# Minibinder design review: NADP-dependent oxidoreductase domain-containing protein

The target was an NADP-dependent oxidoreductase domain-containing protein from Boreoeutheria.

Target sequence: MDPRRYVMELNDGNIIPVLGFGTAAPIEVSKHSVLRIESIDAGFRHFDSAIRSKIAEGIVERKDIFYTSKLWCTSHRPELVQQSLEESLRKVQLDYVDLYIIHFPMALKPSKERIPKDENGKVMYDTVDLCATWEAMEKCKDAGLAKSIGVSNFNHKQLEMILNKPGLKYKPVCTR

Starting binder: DIFELFFNVMERVEEDDNDEVLVMLEALLEEIEEALENGDDDNPEHYEYMADQAKDYIEEFRQ

Here is the predicted structure of the unmutated complex.
């Protein structure tokens, strides 16, 4: 079986394996398969220590891992985008992610809570320009912290806003 | 809380595309539409986005 039959090309020219395990939960690894690992934004699950151990033992090489990190709604402010990615990288002890995505187009006020609420129990939305958030994502790619950058759960209008951004450097990879 | 329900259902959509998830999407959409009809939202644009997302996934999963 040719492992290359199980990949697809992203719209930025990078390759993503179509076989993988997209969860924050621990994943069994094998030396001869590519693993997709995703972290759950806001309330992050810890990167599985068994995966780190297998890397240290030489059972799994970094090139055999496709790691996706998702920017949570509380970190849409441009000054928080790279900082959030760097914190995720530090926690999982990786030098880069394969894919960094804006998880949802909705912005929430910066907070340690996943869904910040005011004293009346109402969700605290933020007013952030998605194009400014995207420019910060582009800087993460330029810095080598992410191989690909993209968006998820964007509707047609939201995606067109990014695609028609003046000075767009990288088109977003779109995921489900 | 509709916001928390939305994100929990979207997480399940990312994991599975079976009949259980479809039922969850339909229940979510009913909750959002009821909230919009009753005027129970401070930001109707966000609830309208959530409803549209639920509708799109429902259509996709019924294919």

All structures and binding effects described here were computed, not measured.

## Helix 1 and the edge near target R176

The first variant, E to L at position 4 with Y to F at position 57, was a poorer predicted binder than the start. In helix 1, L4 still touched target I115 but lost the salt bridge to K117. In helix 3, F57 lacked the hydroxyl that had hydrogen-bonded to target N153. Either polar loss could have mattered.

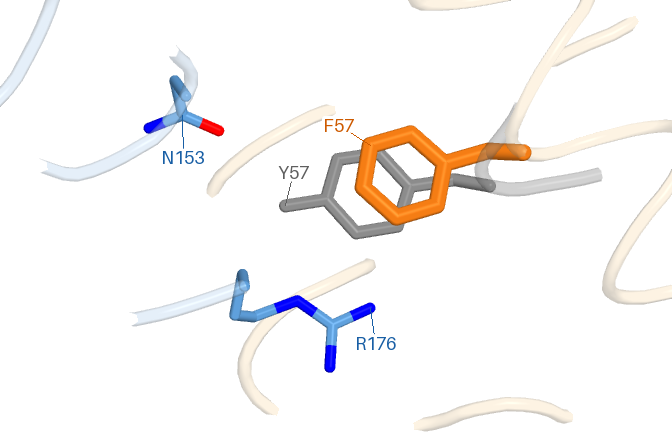
Y to F at position 57 beside target N153 and R176, with the old side chain gray, the new one orange and target residues blue. These views use one predicted model apiece and draw its polar contacts as dashes; a bond that most other predictions lack is treated as absent in the text.

F to I at position 7 with D to E at position 17 came out ahead in the prediction and became the incumbent. The smaller I7 kept target W72 and F104 but gave up C73, M106 and I115. Loop residue E17, one methylene longer than aspartate, reached a new salt bridge with target R176. Neither replacement was tested alone.

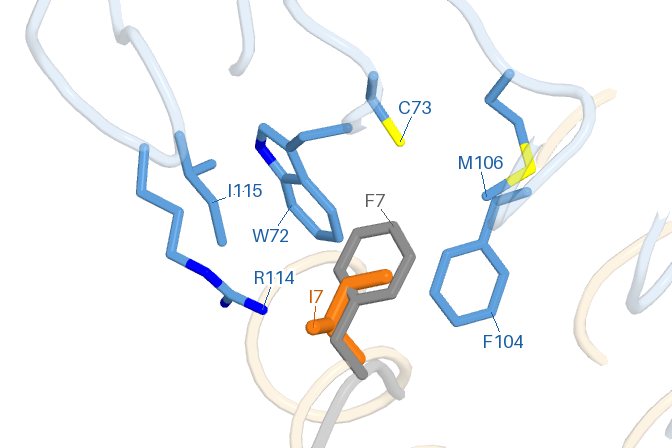
F to I at position 7 among target W72, C73, F104, M106 and I115.

Combining E to R at position 4, E to A at position 14 and E to V at position 17 was predicted to be strongly deleterious. Salt bridges to target K117, K70 and R176 all disappeared, along with a hydrogen bond to H103, suggesting that this basic surface favors acidic partners.

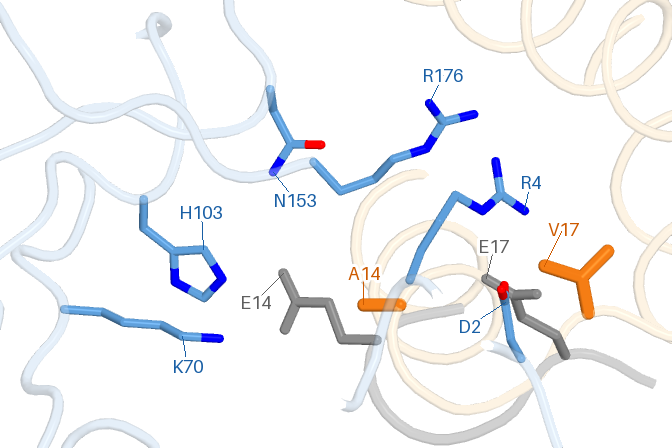
E to A at position 14 and E to V at position 17 near target K70, H103 and R176.

F to Y at position 3, E to D at position 17 and N to R at position 43 were together computed to be highly unfavorable. Binder Y3 and R43 kept their predecessors' partners, while the shorter D17 lost target R176. That loss may have contributed, as may placing a hydroxyl in the largely nonpolar patch around position 3.

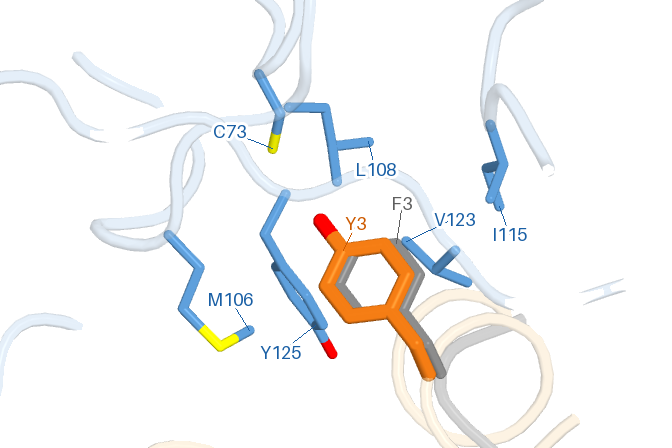
F to Y at position 3 among target M106, L108, I115, V123 and Y125.

With E to R at position 14 and E to A at position 17, the binder fell far behind in the prediction. It could not be placed reliably, so its new contacts were unknown. Both glutamates had paired with basic target residues, and an arginine facing target K70 would plausibly be repelled.

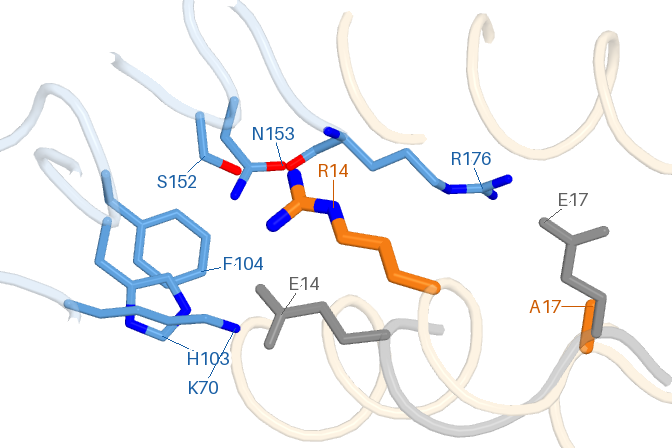
E to R at position 14 and E to A at position 17, overlaid on the earlier pose near target K70, H103 and R176.

A variant carrying F to W at position 3, I to G at position 7 and H to Y at position 46 was a much poorer predicted binder. Again, no dependable binding geometry emerged. Glycine removed the side chain that had met target W72 and F104 and may have loosened helix 1, while the larger rings may have crowded target M106 and Y125.

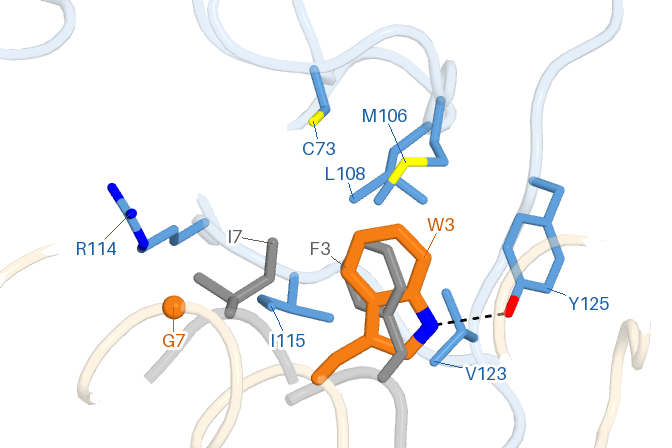
F to W at position 3 and I to G at position 7, with target M106, L108, I115 and Y125.

## The surface around target M106 and N153

On its own, Y to R at position 49 was predicted to be severely deleterious. The helix 3 tyrosine had rested against target P105 and M106 and hydrogen-bonded to the N153 backbone. Arginine only grazed target P105, N155 and Q158, so a flexible, charged chain apparently could not stand in for a ring with a polar tip.

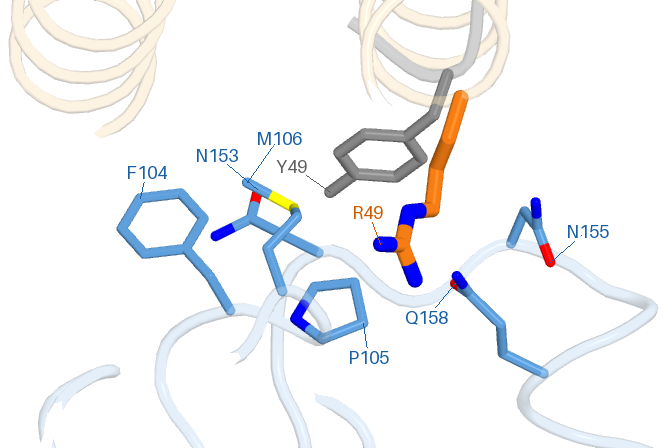
Y to R at position 49 beside target P105, M106 and N153.

F to L at position 3, E to Q at position 4 and F to Y at position 6 came out behind the incumbent in the prediction. L3 lost target M106 and the uncharged Q4 lost the bridge to target K117, although binder D1 gained one. Y6 still met target F104 and M106. Farther away, binder Y57 lost its hydrogen bond to target N153, leaving several possible causes.

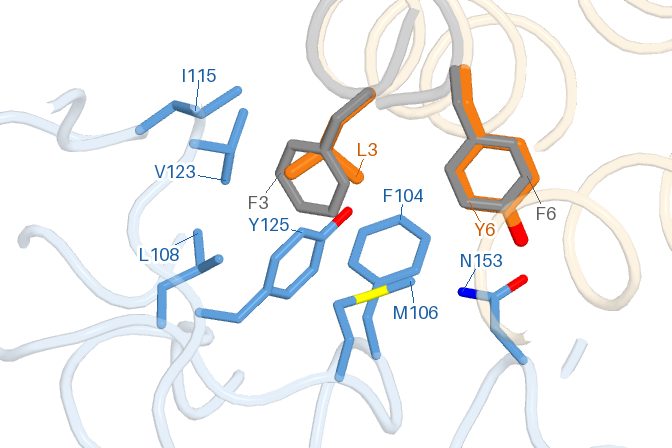
F to L at position 3 and F to Y at position 6 near target F104, M106 and L108.

Y to R at position 57 was computed to be favorable and was carried forward. Arginine preserved the hydrogen bond to target N153. Elsewhere, binder D1 gained a salt bridge to target K117, and binder E11 took over from E14 in packing against target H103. The local contacts did not explain the gain.

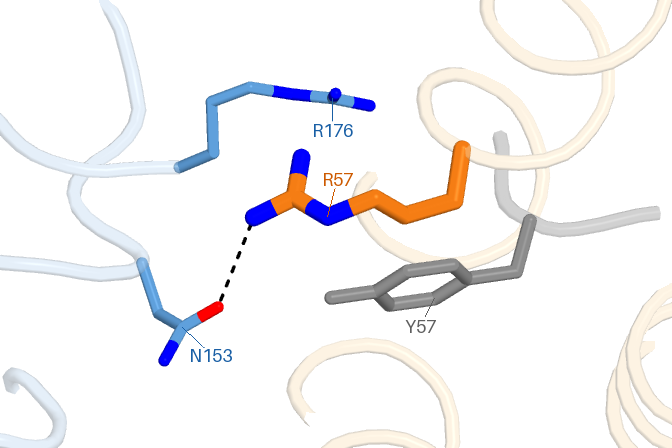
Y to R at position 57 beside target N153 and R176.

D to S at position 1 with F to L at position 3 was predicted to be neutral, and the incumbent stayed. Serine gave up the salt bridge to target K117, while leucine lost target I115 but held M106, L108, V123 and Y125. A smaller hydrophobic residue thus seemed tolerable at position 3.

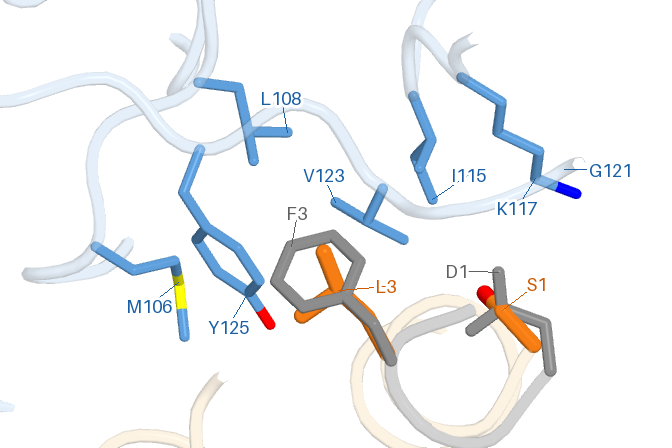
D to S at position 1 and F to L at position 3 near target I115, K117 and V123.

## Helix 3 and the patch around target Y125

Pairing H to S at position 46 with R to E at position 57 gave a poorer predicted binder. S46 added a hydrogen bond to target Y125, and E57 exchanged the hydrogen bond to target N153 for a salt bridge with R176. As with F57 earlier, losing target N153 may have been costly, even with an attractive charge pair in return.

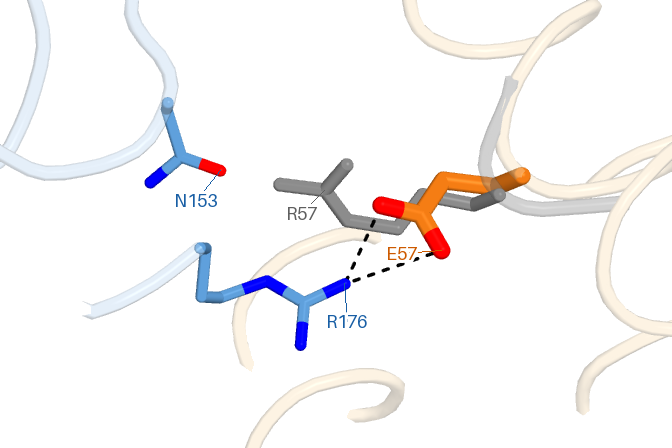
R to E at position 57 beside target N153 and R176.

F to T at position 3 with Y to W at position 49 was computed to be unfavorable. The small, polar T3 hydrogen-bonded to target Y125 but no longer reached M106, L108 or I115. W49 still covered target P105 and M106 but made no hydrogen bond to the N153 backbone. Either loss could account for the result.

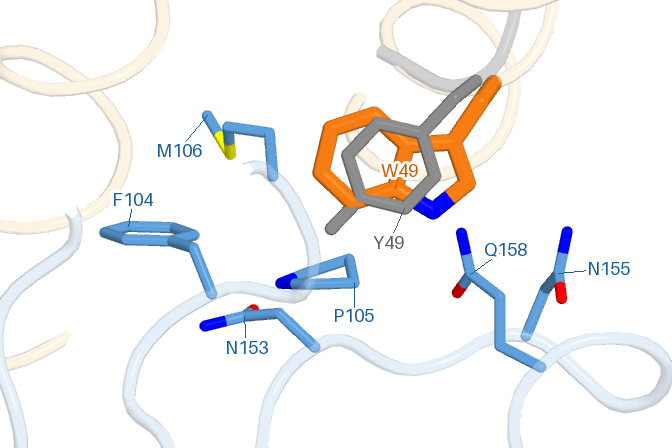
Y to W at position 49 among target P105, M106, N153 and N155.

The single replacement Q to N at position 53 came out behind in the prediction. Glutamine had lightly brushed target N153, F154 and N155, whereas the shorter asparagine brushed only N153. Binder Y49 also lost contact with target Q158. These small shifts offered no firm explanation.

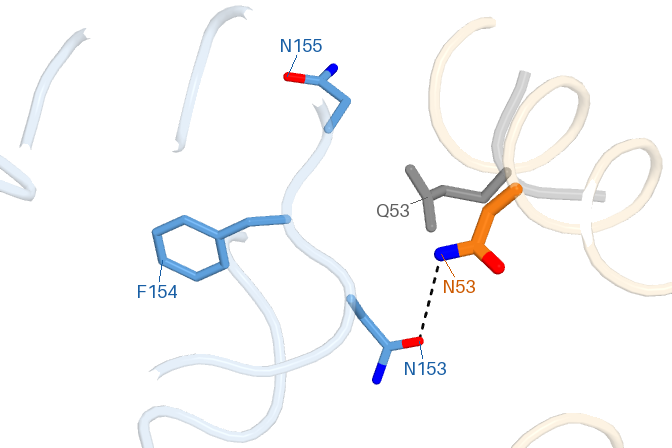
Q to N at position 53 near target N153, F154 and N155.

H to M at position 46 with Y to H at position 49 was predicted to be strongly deleterious. M46 kept target Y125 and added M106. H49 kept target P105 and hydrogen-bonded to N155, but lost M106, Q158 and the bond to the N153 backbone. The smaller ring probably could not span the tyrosine's site.

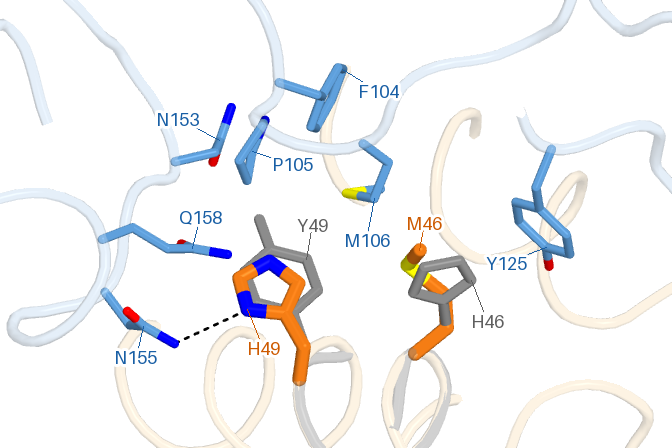
H to M at position 46 and Y to H at position 49 near target P105, M106, Y125 and N155.

F to L at position 3, V to E at position 23 and D to E at position 52 produced a better predicted binder, which became the incumbent. L3 retained target L108, V123 and Y125 but released M106 and I115, the latter picked up by binder I7. Position 23, in helix 2, made no lasting target contact before or after. The longer E52 gained a hydrogen bond to target N155, a plausible source of the gain, though no variant isolated it.

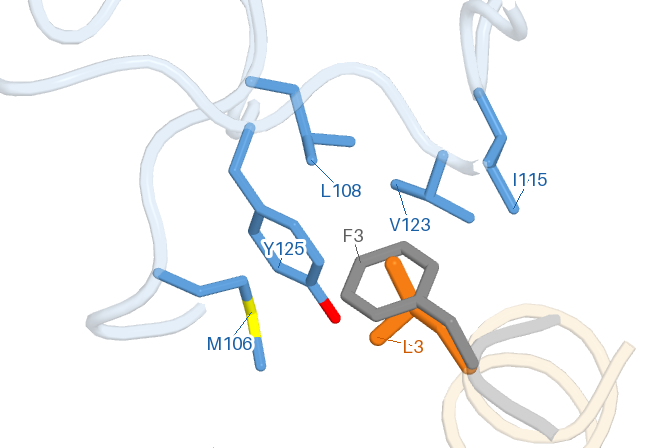
F to L at position 3 among target M106, L108, I115, V123 and Y125.

Y to L at position 49 with Q to N at position 53 came out far behind in the prediction. Leucine lost the tyrosine's packing and hydrogen bond, only skimming target N155 and Q158. Binder N53 bonded to target N155 and the N153 backbone, which apparently did not compensate. Binder R57 also lost its bond to target N153, and binder D42 its bridge to target K122.

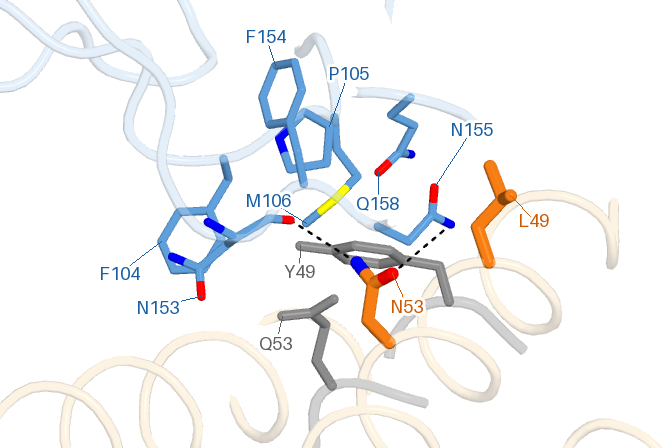
Y to L at position 49 and Q to N at position 53 near target P105, M106, N153 and N155.

## The whole interface

The best design carried L3, I7, E17, E23, E52 and R57 as its replacements. It was a far better predicted binder than the start, with a confidently modelled interface.

Final binder: DILELFINVMERVEEDENDEVLEMLEALLEEIEEALENGDDDNPEHYEYMAEQAKDRIEEFRQ

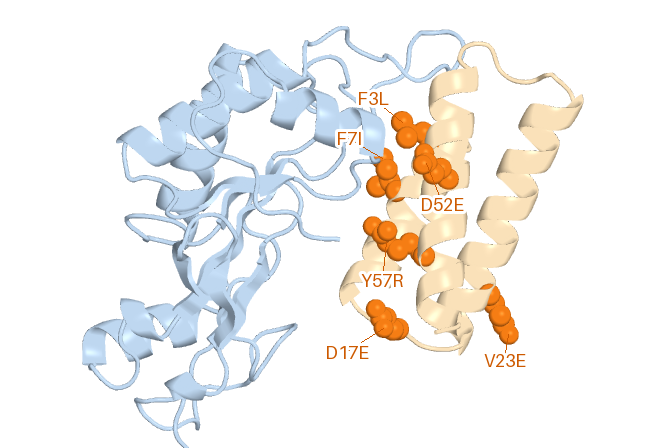
The final complex, with the target pale blue, the binder pale orange and side chains that differ from the start as orange spheres.

The predictions most clearly favored tyrosine at binder position 49, lying against target P105, M106 and Q158 and bonding to the N153 backbone. Every variant that replaced it fell behind, although only arginine was tested alone. On helix 1, they favored hydrophobic residues at positions 3, 6, 7 and 10, covering target W72, F104, L108, I115, V123 and Y125. Leucine sufficed at position 3 and isoleucine at position 7.

Around that core, the favored design set acids against basic target residues: binder D1 and E4 with target K117, E11 with R114, E14 with K70, D42 with K122 and E60 with R176. Variants lacking the acquired E17 fared badly, always alongside other replacements, though its bridge was absent from the final interface. On helix 3, the predictions favored glutamine at position 53 and hydrogen bonds from E52 to target N155 and from R57 to target N153, despite the like charge of target R176 nearby.

They argued against replacing binder Y49, shortening Q53 or removing the acids at positions 4 and 14. On the weaker evidence of combined replacements, they also disfavored polar or oversized residues at position 3 and glycine at position 7.